Client: How does a nanobody grip a site where greasy side chains and exposed backbone sit beside a cluster of acids? The target is a thioesterase family protein from Atopococcus tabaci, possibly just one domain.

Target: MTTTSTLTFTVKETETAQSVGSGGLPVLSTPHMIAYMEHTAWKAVENELDDVQTTVGTAVDIKHLTSTDVGKEVELTATLTASSEKTLTFHVEARADGRLIGEGTHQRAVITVDRFLESVK

Starting nanobody: QVQLQESGGGLVQAGGSLRLSCAASGGYSSITAVGWFRQAPGKEREFVAASLFIKSKTYYADSVRGRFTISRDNAKNTVYLEMNSLKPEDTAVYYCAATLVLRREVLAPSDFQFWGQGTQVTVSS

Predicted starting complex, target first:
Amino acid sequence: MTTTSTLTFTVKETETAQSVGSGGLPVLSTPHMIAYMEHTAWKAVENELDDVQTTVGTAVDIKHLTSTDVGKEVELTATLTASSEKTLTFHVEARADGRLIGEGTHQRAVITVDRFLESVK
Amino acid sequence: QVQLQESGGGLVQAGGSLRLSCAASGGYSSITAVGWFRQAPGKEREFVAASLFIKSKTYYADSVRGRFTISRDNAKNTVYLEMNSLKPEDTAVYYCAATLVLRREVLAPSDFQFWGQGTQVTVSS
């Protein structure tokens, strides 16, 4: 067993491709499916880090396989598959009605919050 | 599957030093923490030291703090326990252990999923 988290999201009108500007259709946008994936991976580890630490997303490599309508529930699973030099790699899956709608990999870096925020100014 | 093998145990006089090695195979890149435990005859397995890879933190039992140092060489997939100022009370079988689950702390045997077979350390007075 490894670190994993599963969360459920309901697709909102504001999360569609037409709403976020990533396309013209009123279906779950790829960017927001990625946001579900990032949120789930972030939550999978946040309580295990030191209070002064968090993770920031650094890479996504995913496929959006099936369109999903507003109002549908999407189940997100993020599974930690590798960890090296403060980089965490997750396998991420999204499912709606039991059907896989997206999957891939996501990387997050472990950072110290105060130091990170100073370095970006 | 992760496999762990300890080496470096032996007989040493009190005040001496030993360096234990824990070589990992079959999934080192997925390991989030490695710990060292020890068990003396008739006693329960007790925590010695741990390295939490992601948090860049090390933990030591009070009885070994200042005398033992945990370190690693990622190029060799190996974790070390450098034991200095050894005492007869340090006599035990030493085990390395690893986990794939990221945890805030890894201090108990139940926190680990994979174990080596152990290496004997005997400290004579």

Consultant: It must cover the nonpolar surface while giving any buried polar group a partner. Every structure and outcome here is predicted by a model, with no binding measured. Numbering runs sequentially along each chain, rather than by an antibody scheme.

Client: Does Ser29Leu/Ile31Gln/Lys55Asn leave binding better or worse?

Consultant: Much worse, by prediction. Originally, binder Ser29 and Ile31 in CDR1 hydrogen-bond through their backbones to target Ser83, while CDR2's Lys55 forms a salt bridge with target Asp50. The variant has no reliable placement, and blame can't be divided.

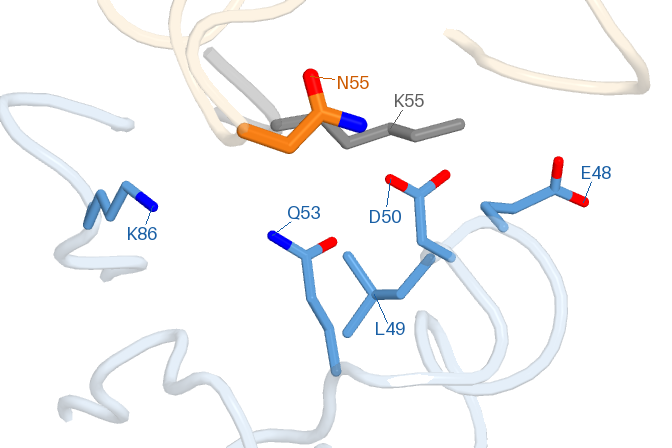
Lys55Asn overlaid on the earlier pose near target Glu48, Leu49 and Asp50, with the old side chain gray, the new orange and target residues blue. The close-ups each come from a single predicted structure, whose polar contacts are dashed; only those that persist from model to model count as bonds in the text.

Client: Does Phe112Tyr damage the interface?

Consultant: Yes, predicted binding suffers badly. This CDR3 residue has no steady target contact, yet one added hydroxyl leaves the docking uncertain. The contacts don't explain it.

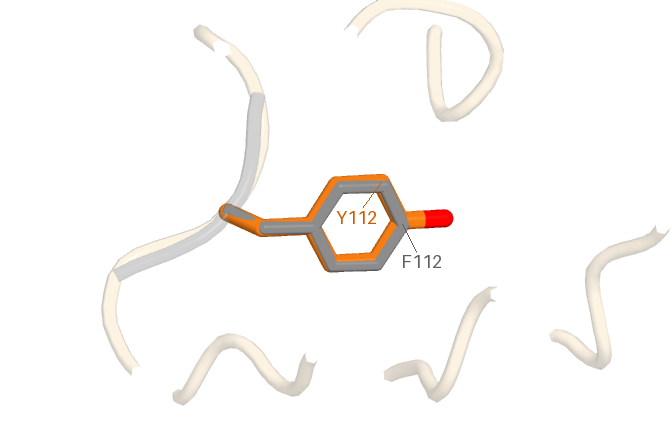
Phe112Tyr overlaid on the earlier pose, with no target residue close enough to draw.

Client: Does the nanobody bind better with Leu102Asn/Arg103Tyr?

Consultant: No, far worse in the model. In CDR3, Leu102 rests against target Val45 and Glu48 and backbone-bonds to Thr3, while Arg103 only grazes Glu48. No clear pose survives. Polar asparagine may suit that patch poorly, though it isn't tested alone.

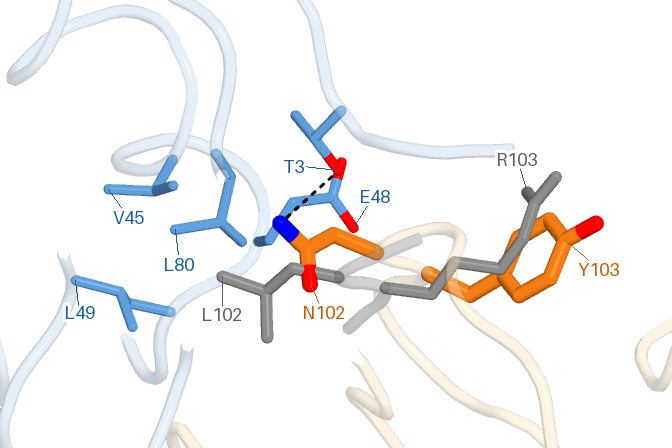
Leu102Asn/Arg103Tyr near target Thr3, Val45 and Glu48.

Client: If the reference, our best design so far, acquires Val101Thr, which way does binding move?

Consultant: Sharply downward, the model suggests, with no settled pose. CDR3's Val101 lies against target Thr2. Threonine keeps the shape but trades a methyl for a hydroxyl, so nonpolar character probably matters.

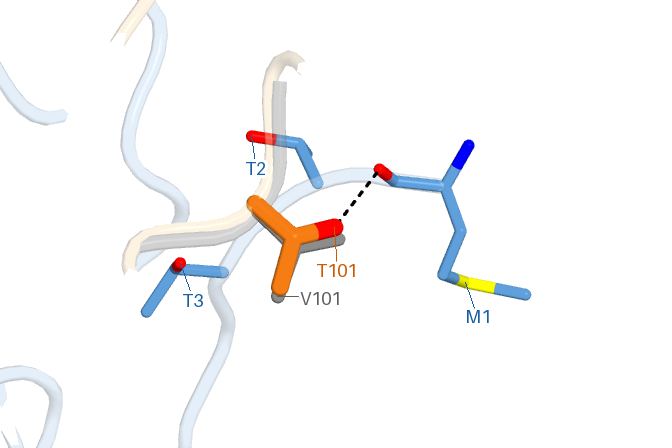
Val101Thr beside target Met1, Thr2 and Thr3.

Client: Would Lys55Thr/Ser56His loosen the hold?

Consultant: Yes, it is expected to loosen. Binder Lys55 reaches target Glu48, Leu49 and Asp50, and its CDR2 neighbor Ser56 brushes target Lys86. The variant's placement is too uncertain to implicate either substitution.

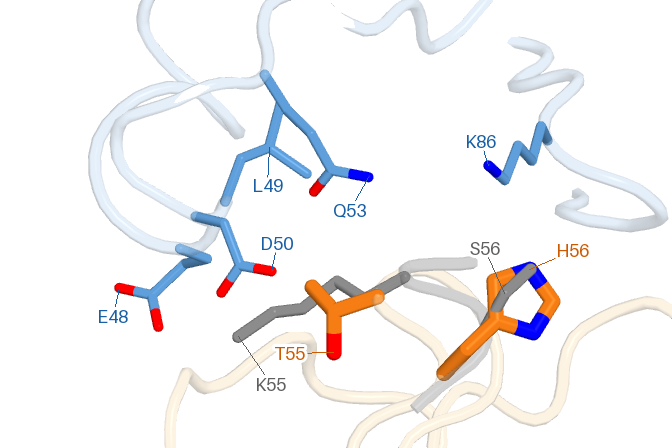
Lys55Thr/Ser56His near target Asp50, Gln53 and Lys86.

Client: What's the verdict on Ile31Met?

Consultant: Unfavorable: much weaker predicted binding, with no dependable pose. Binder Ile31 bonds to target Ser83 through backbone, which methionine also has. Perhaps the branched side chain helps shape CDR1.

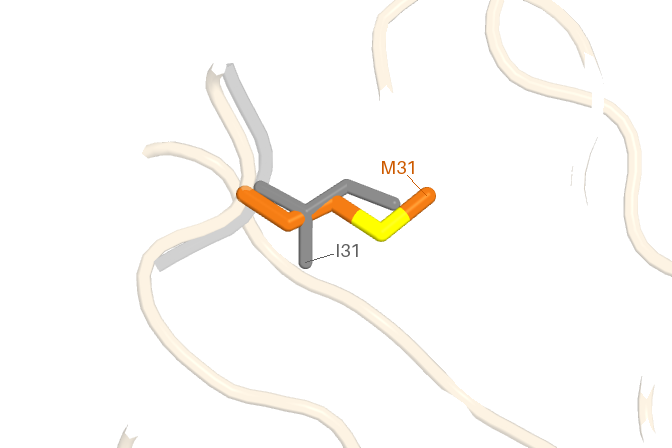
Ile31Met overlaid on the earlier pose, with no target residue close enough to draw.

Client: Is Ile31Thr/Thr32Gln/Lys57Arg better or worse?

Consultant: Far worse, as modelled, and the docking is unresolved. Besides replacing Ile31, it enlarges CDR1's Thr32, which skims target Leu80 and Ser83, and alters CDR2's Lys57, which pairs with target Asp50. Arginine keeps the charge, but its own effect is hidden.

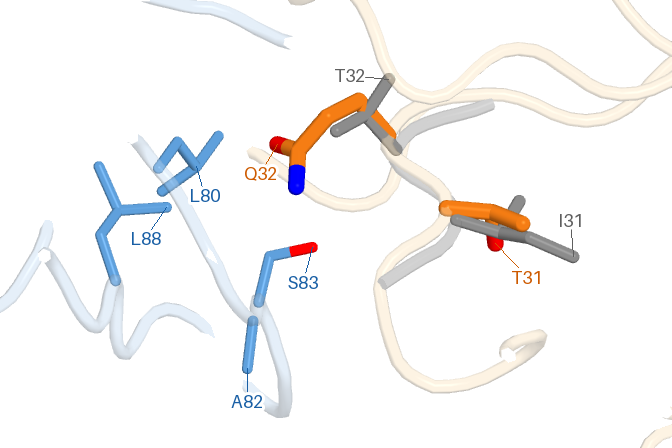
Thr32Gln and Ile31Thr overlaid on the earlier pose near target Leu80, Ser83 and Leu88.

Client: Does Ile54Asp harm the interface?

Consultant: Yes, severely, by prediction. CDR2's Ile54 nestles against target Ser83, Leu88 and Val110. Aspartate yields no credible pose, plausibly because burying a charge against hydrocarbon costs it its water.

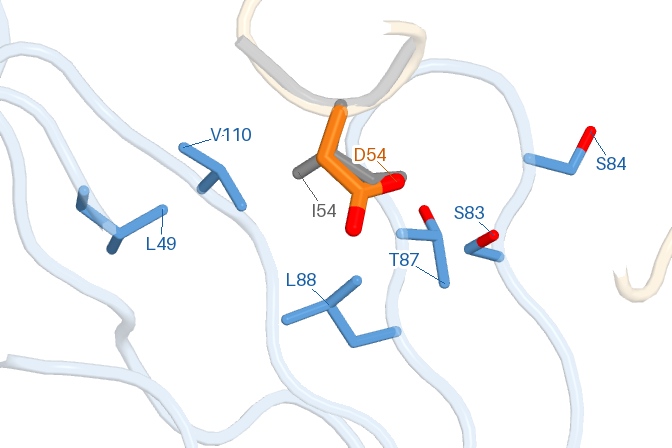
Ile54Asp overlaid on the earlier pose near target Ser83, Leu88 and Val110.

Client: Does it bind better with Ile54Val/Lys55Asn?

Consultant: Yes, predicted binding improves, and this becomes the reference. Binder Val54 keeps the nonpolar contact with target Leu88 and Val110. Asn55 gives up lysine's salt bridge and only brushes target Asp50, Gln53 and Glu85. That bridge is evidently dispensable here, though neither substitution can take sole credit.

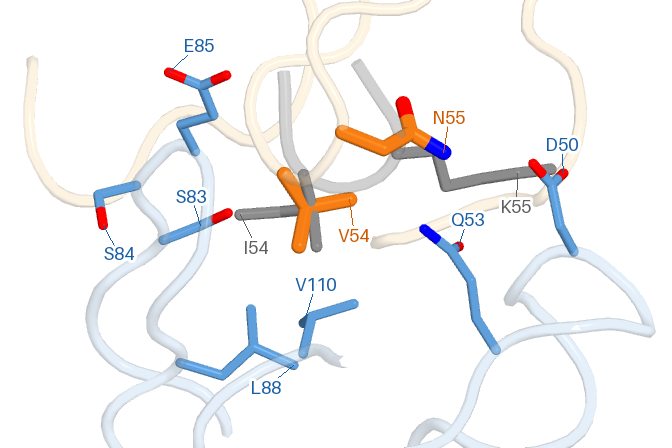
Ile54Val/Lys55Asn near target Asp50, Gln53, Leu88 and Val110.

Client: Where would Ser29Val/Ile31Leu/Leu102Tyr send binding?

Consultant: Steeply downward, the model indicates. Binder Ser29 backbone-bonds to target Ser83, Ile31 now only grazes it, and Leu102 covers target Val45. Reshaping CDR1 or crowding that patch could each explain why no firm pose emerges.

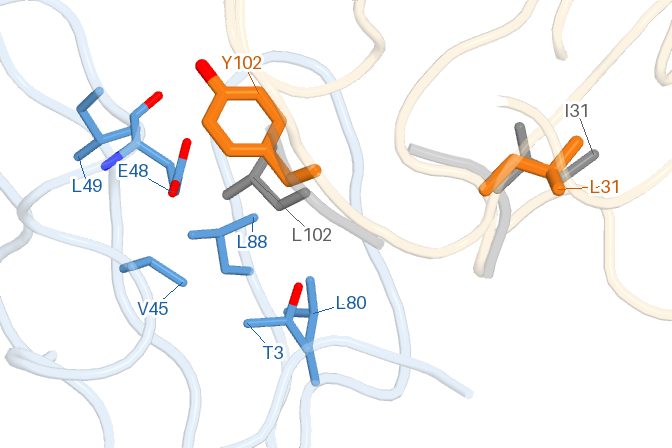
Leu102Tyr and Ile31Leu overlaid on the earlier pose near target Val45, Glu48 and Leu80.

Client: Would Leu107Thr loosen the hold?

Consultant: No, it tightens in the prediction, and the substitution is carried forward. Neither residue at this CDR3 position steadily touches the target, so any benefit is presumably indirect, perhaps through loop shape.

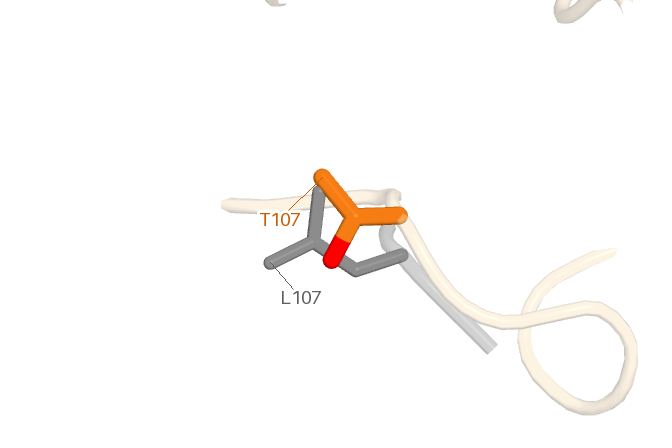
Leu107Thr, with no target residue close enough to draw.

Client: Your verdict on Val54Thr/Lys57Arg/Leu102Ile?

Consultant: Strongly unfavorable in the model, with no trustworthy placement. In the reference, binder Val54 contacts target Leu88 and Val110 and backbone-bonds to Lys86. Threonine brings polarity there, while the other substitutions reshape the partners of target Asp50 and Val45. Any could be responsible.

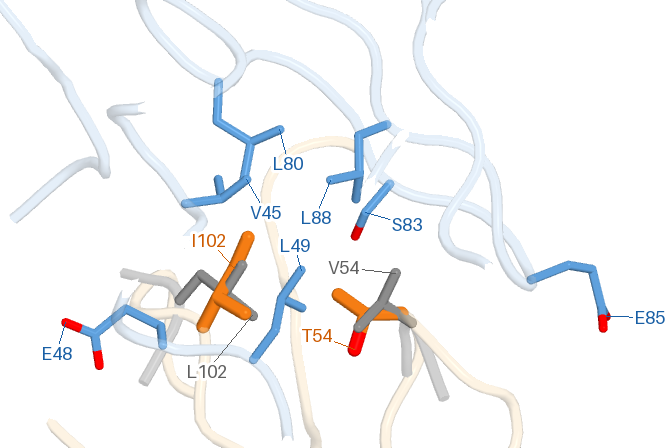
Leu102Ile and Val54Thr near target Val45, Glu48 and Leu88.

Client: Better or worse with Ser30Asn/Phe53Leu/Leu102Val?

Consultant: Much worse, by prediction. CDR1's Ser30 hydrogen-bonds to target Thr81's backbone, and CDR2's Phe53 skims target Ser83 through Glu85. Valine at binder position 102 may fall short of target Val45, but without a convincing pose that is conjecture.

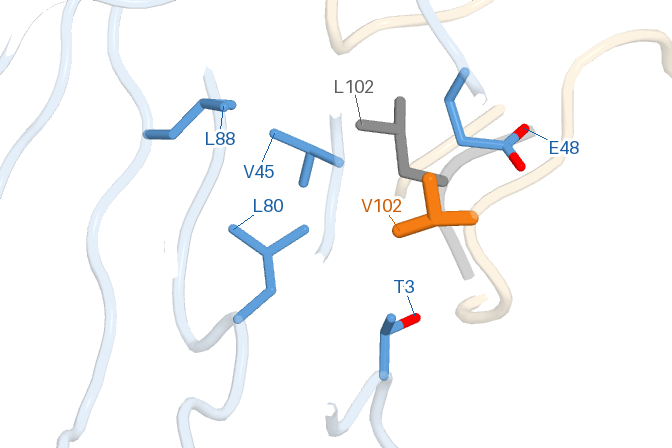
Leu102Val near target Thr3, Val45 and Glu48.

Client: Does Ser30Ala/Leu52Val/Pro109Glu damage the interface?

Consultant: No, modelled binding benefits, making this the reference. Binder Ala30 loses serine's hydrogen bond and just grazes target Thr81 and Ala82. Positions 52 in CDR2 and 109 in CDR3 lack steady target contacts before and after. The contacts don't account for the gain.

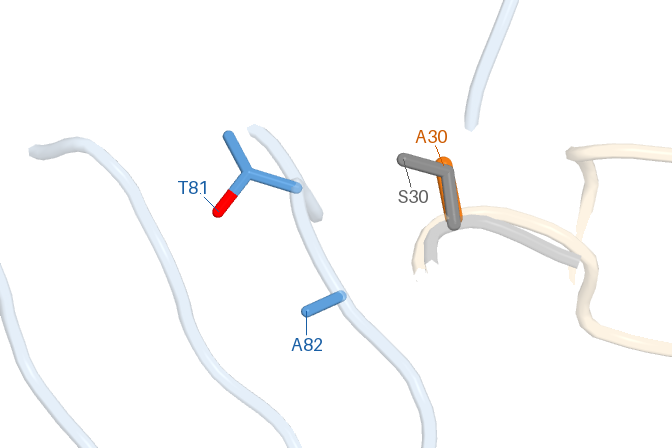
Ser30Ala beside target Thr81 and Ala82.

Client: Does it bind better with Ala30Arg/Leu102Phe?

Consultant: No, predicted binding is far worse. Binder Arg30 barely reaches the target, like alanine. Phe102 keeps leucine's contacts and adds target Leu49. Binder Arg104 gains a bond to target Asn47's backbone but loses its Asp51 salt bridge, and binder Asn55 loses a hydrogen bond to target Gln53. The ring may displace its neighbors, though this round doesn't isolate it.

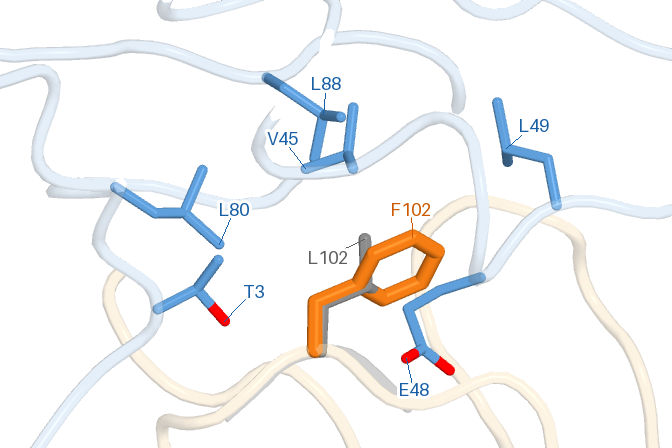
Leu102Phe near target Val45, Glu48 and Leu49.

Client: And if the reference acquires Glu105Ile?

Consultant: Predicted binding stays about flat, so the reference stands. Neither side chain at this CDR3 position steadily contacts the target, which may explain the tolerance.

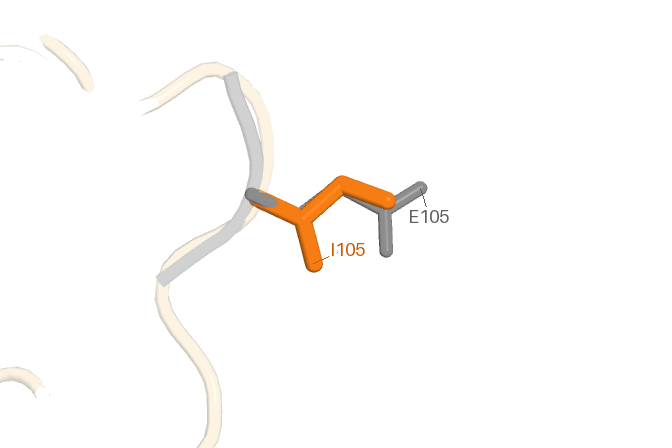
Glu105Ile, with no target residue close enough to draw.

Client: Which design comes out best?

Consultant: The one carrying Ser30Ala/Leu52Val/Ile54Val/Lys55Asn/Leu107Thr/Pro109Glu. It is predicted to bind far better than the start, with moderate confidence in its interface.

Its sequence: QVQLQESGGGLVQAGGSLRLSCAASGGYSAITAVGWFRQAPGKEREFVAASVFVNSKTYYADSVRGRFTISRDNAKNTVYLEMNSLKPEDTAVYYCAATLVLRREVTAESDFQFWGQGTQVTVSS

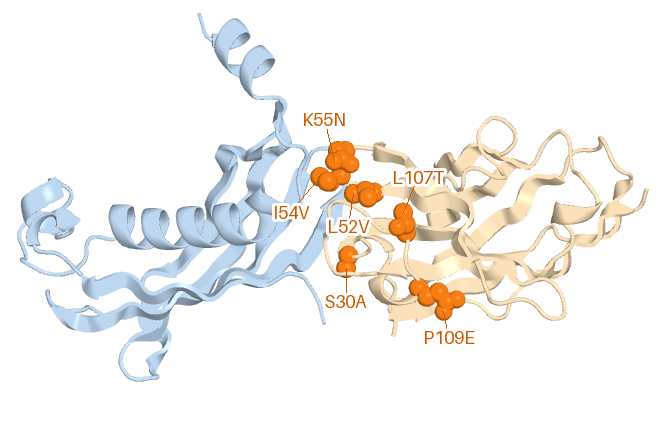
The final complex, with the target pale blue, the binder pale orange and side chains differing from the start as orange spheres.

Client: So what does this target want?

Consultant: The predictions favor compact nonpolar side chains with polar links around them. On the binder, that means Val54 against target Leu88 and Val110, Val101 against Met1 and Thr2, and Leu102 against Val45 and Glu48. Binder Lys57 and Arg104 supply positive charges for target Asp50 and Asp51, while neutral Asn55 bonds to Gln53. Backbone hydrogen bonds tie binder Leu100 and Leu102 to target Thr2 and Thr3, binder Ser29 to Ser83, and binder Val54 to Lys86.

The predictions disfavor aspartate at binder position 54, threonine at 101, and replacing Ile31 or Phe112, even with similar residues. Every variant replacing Leu102 also fares badly, though always alongside other substitutions. Avoid judging by added contacts alone, since designs here can shed a salt bridge or hydrogen bond and still improve in the model.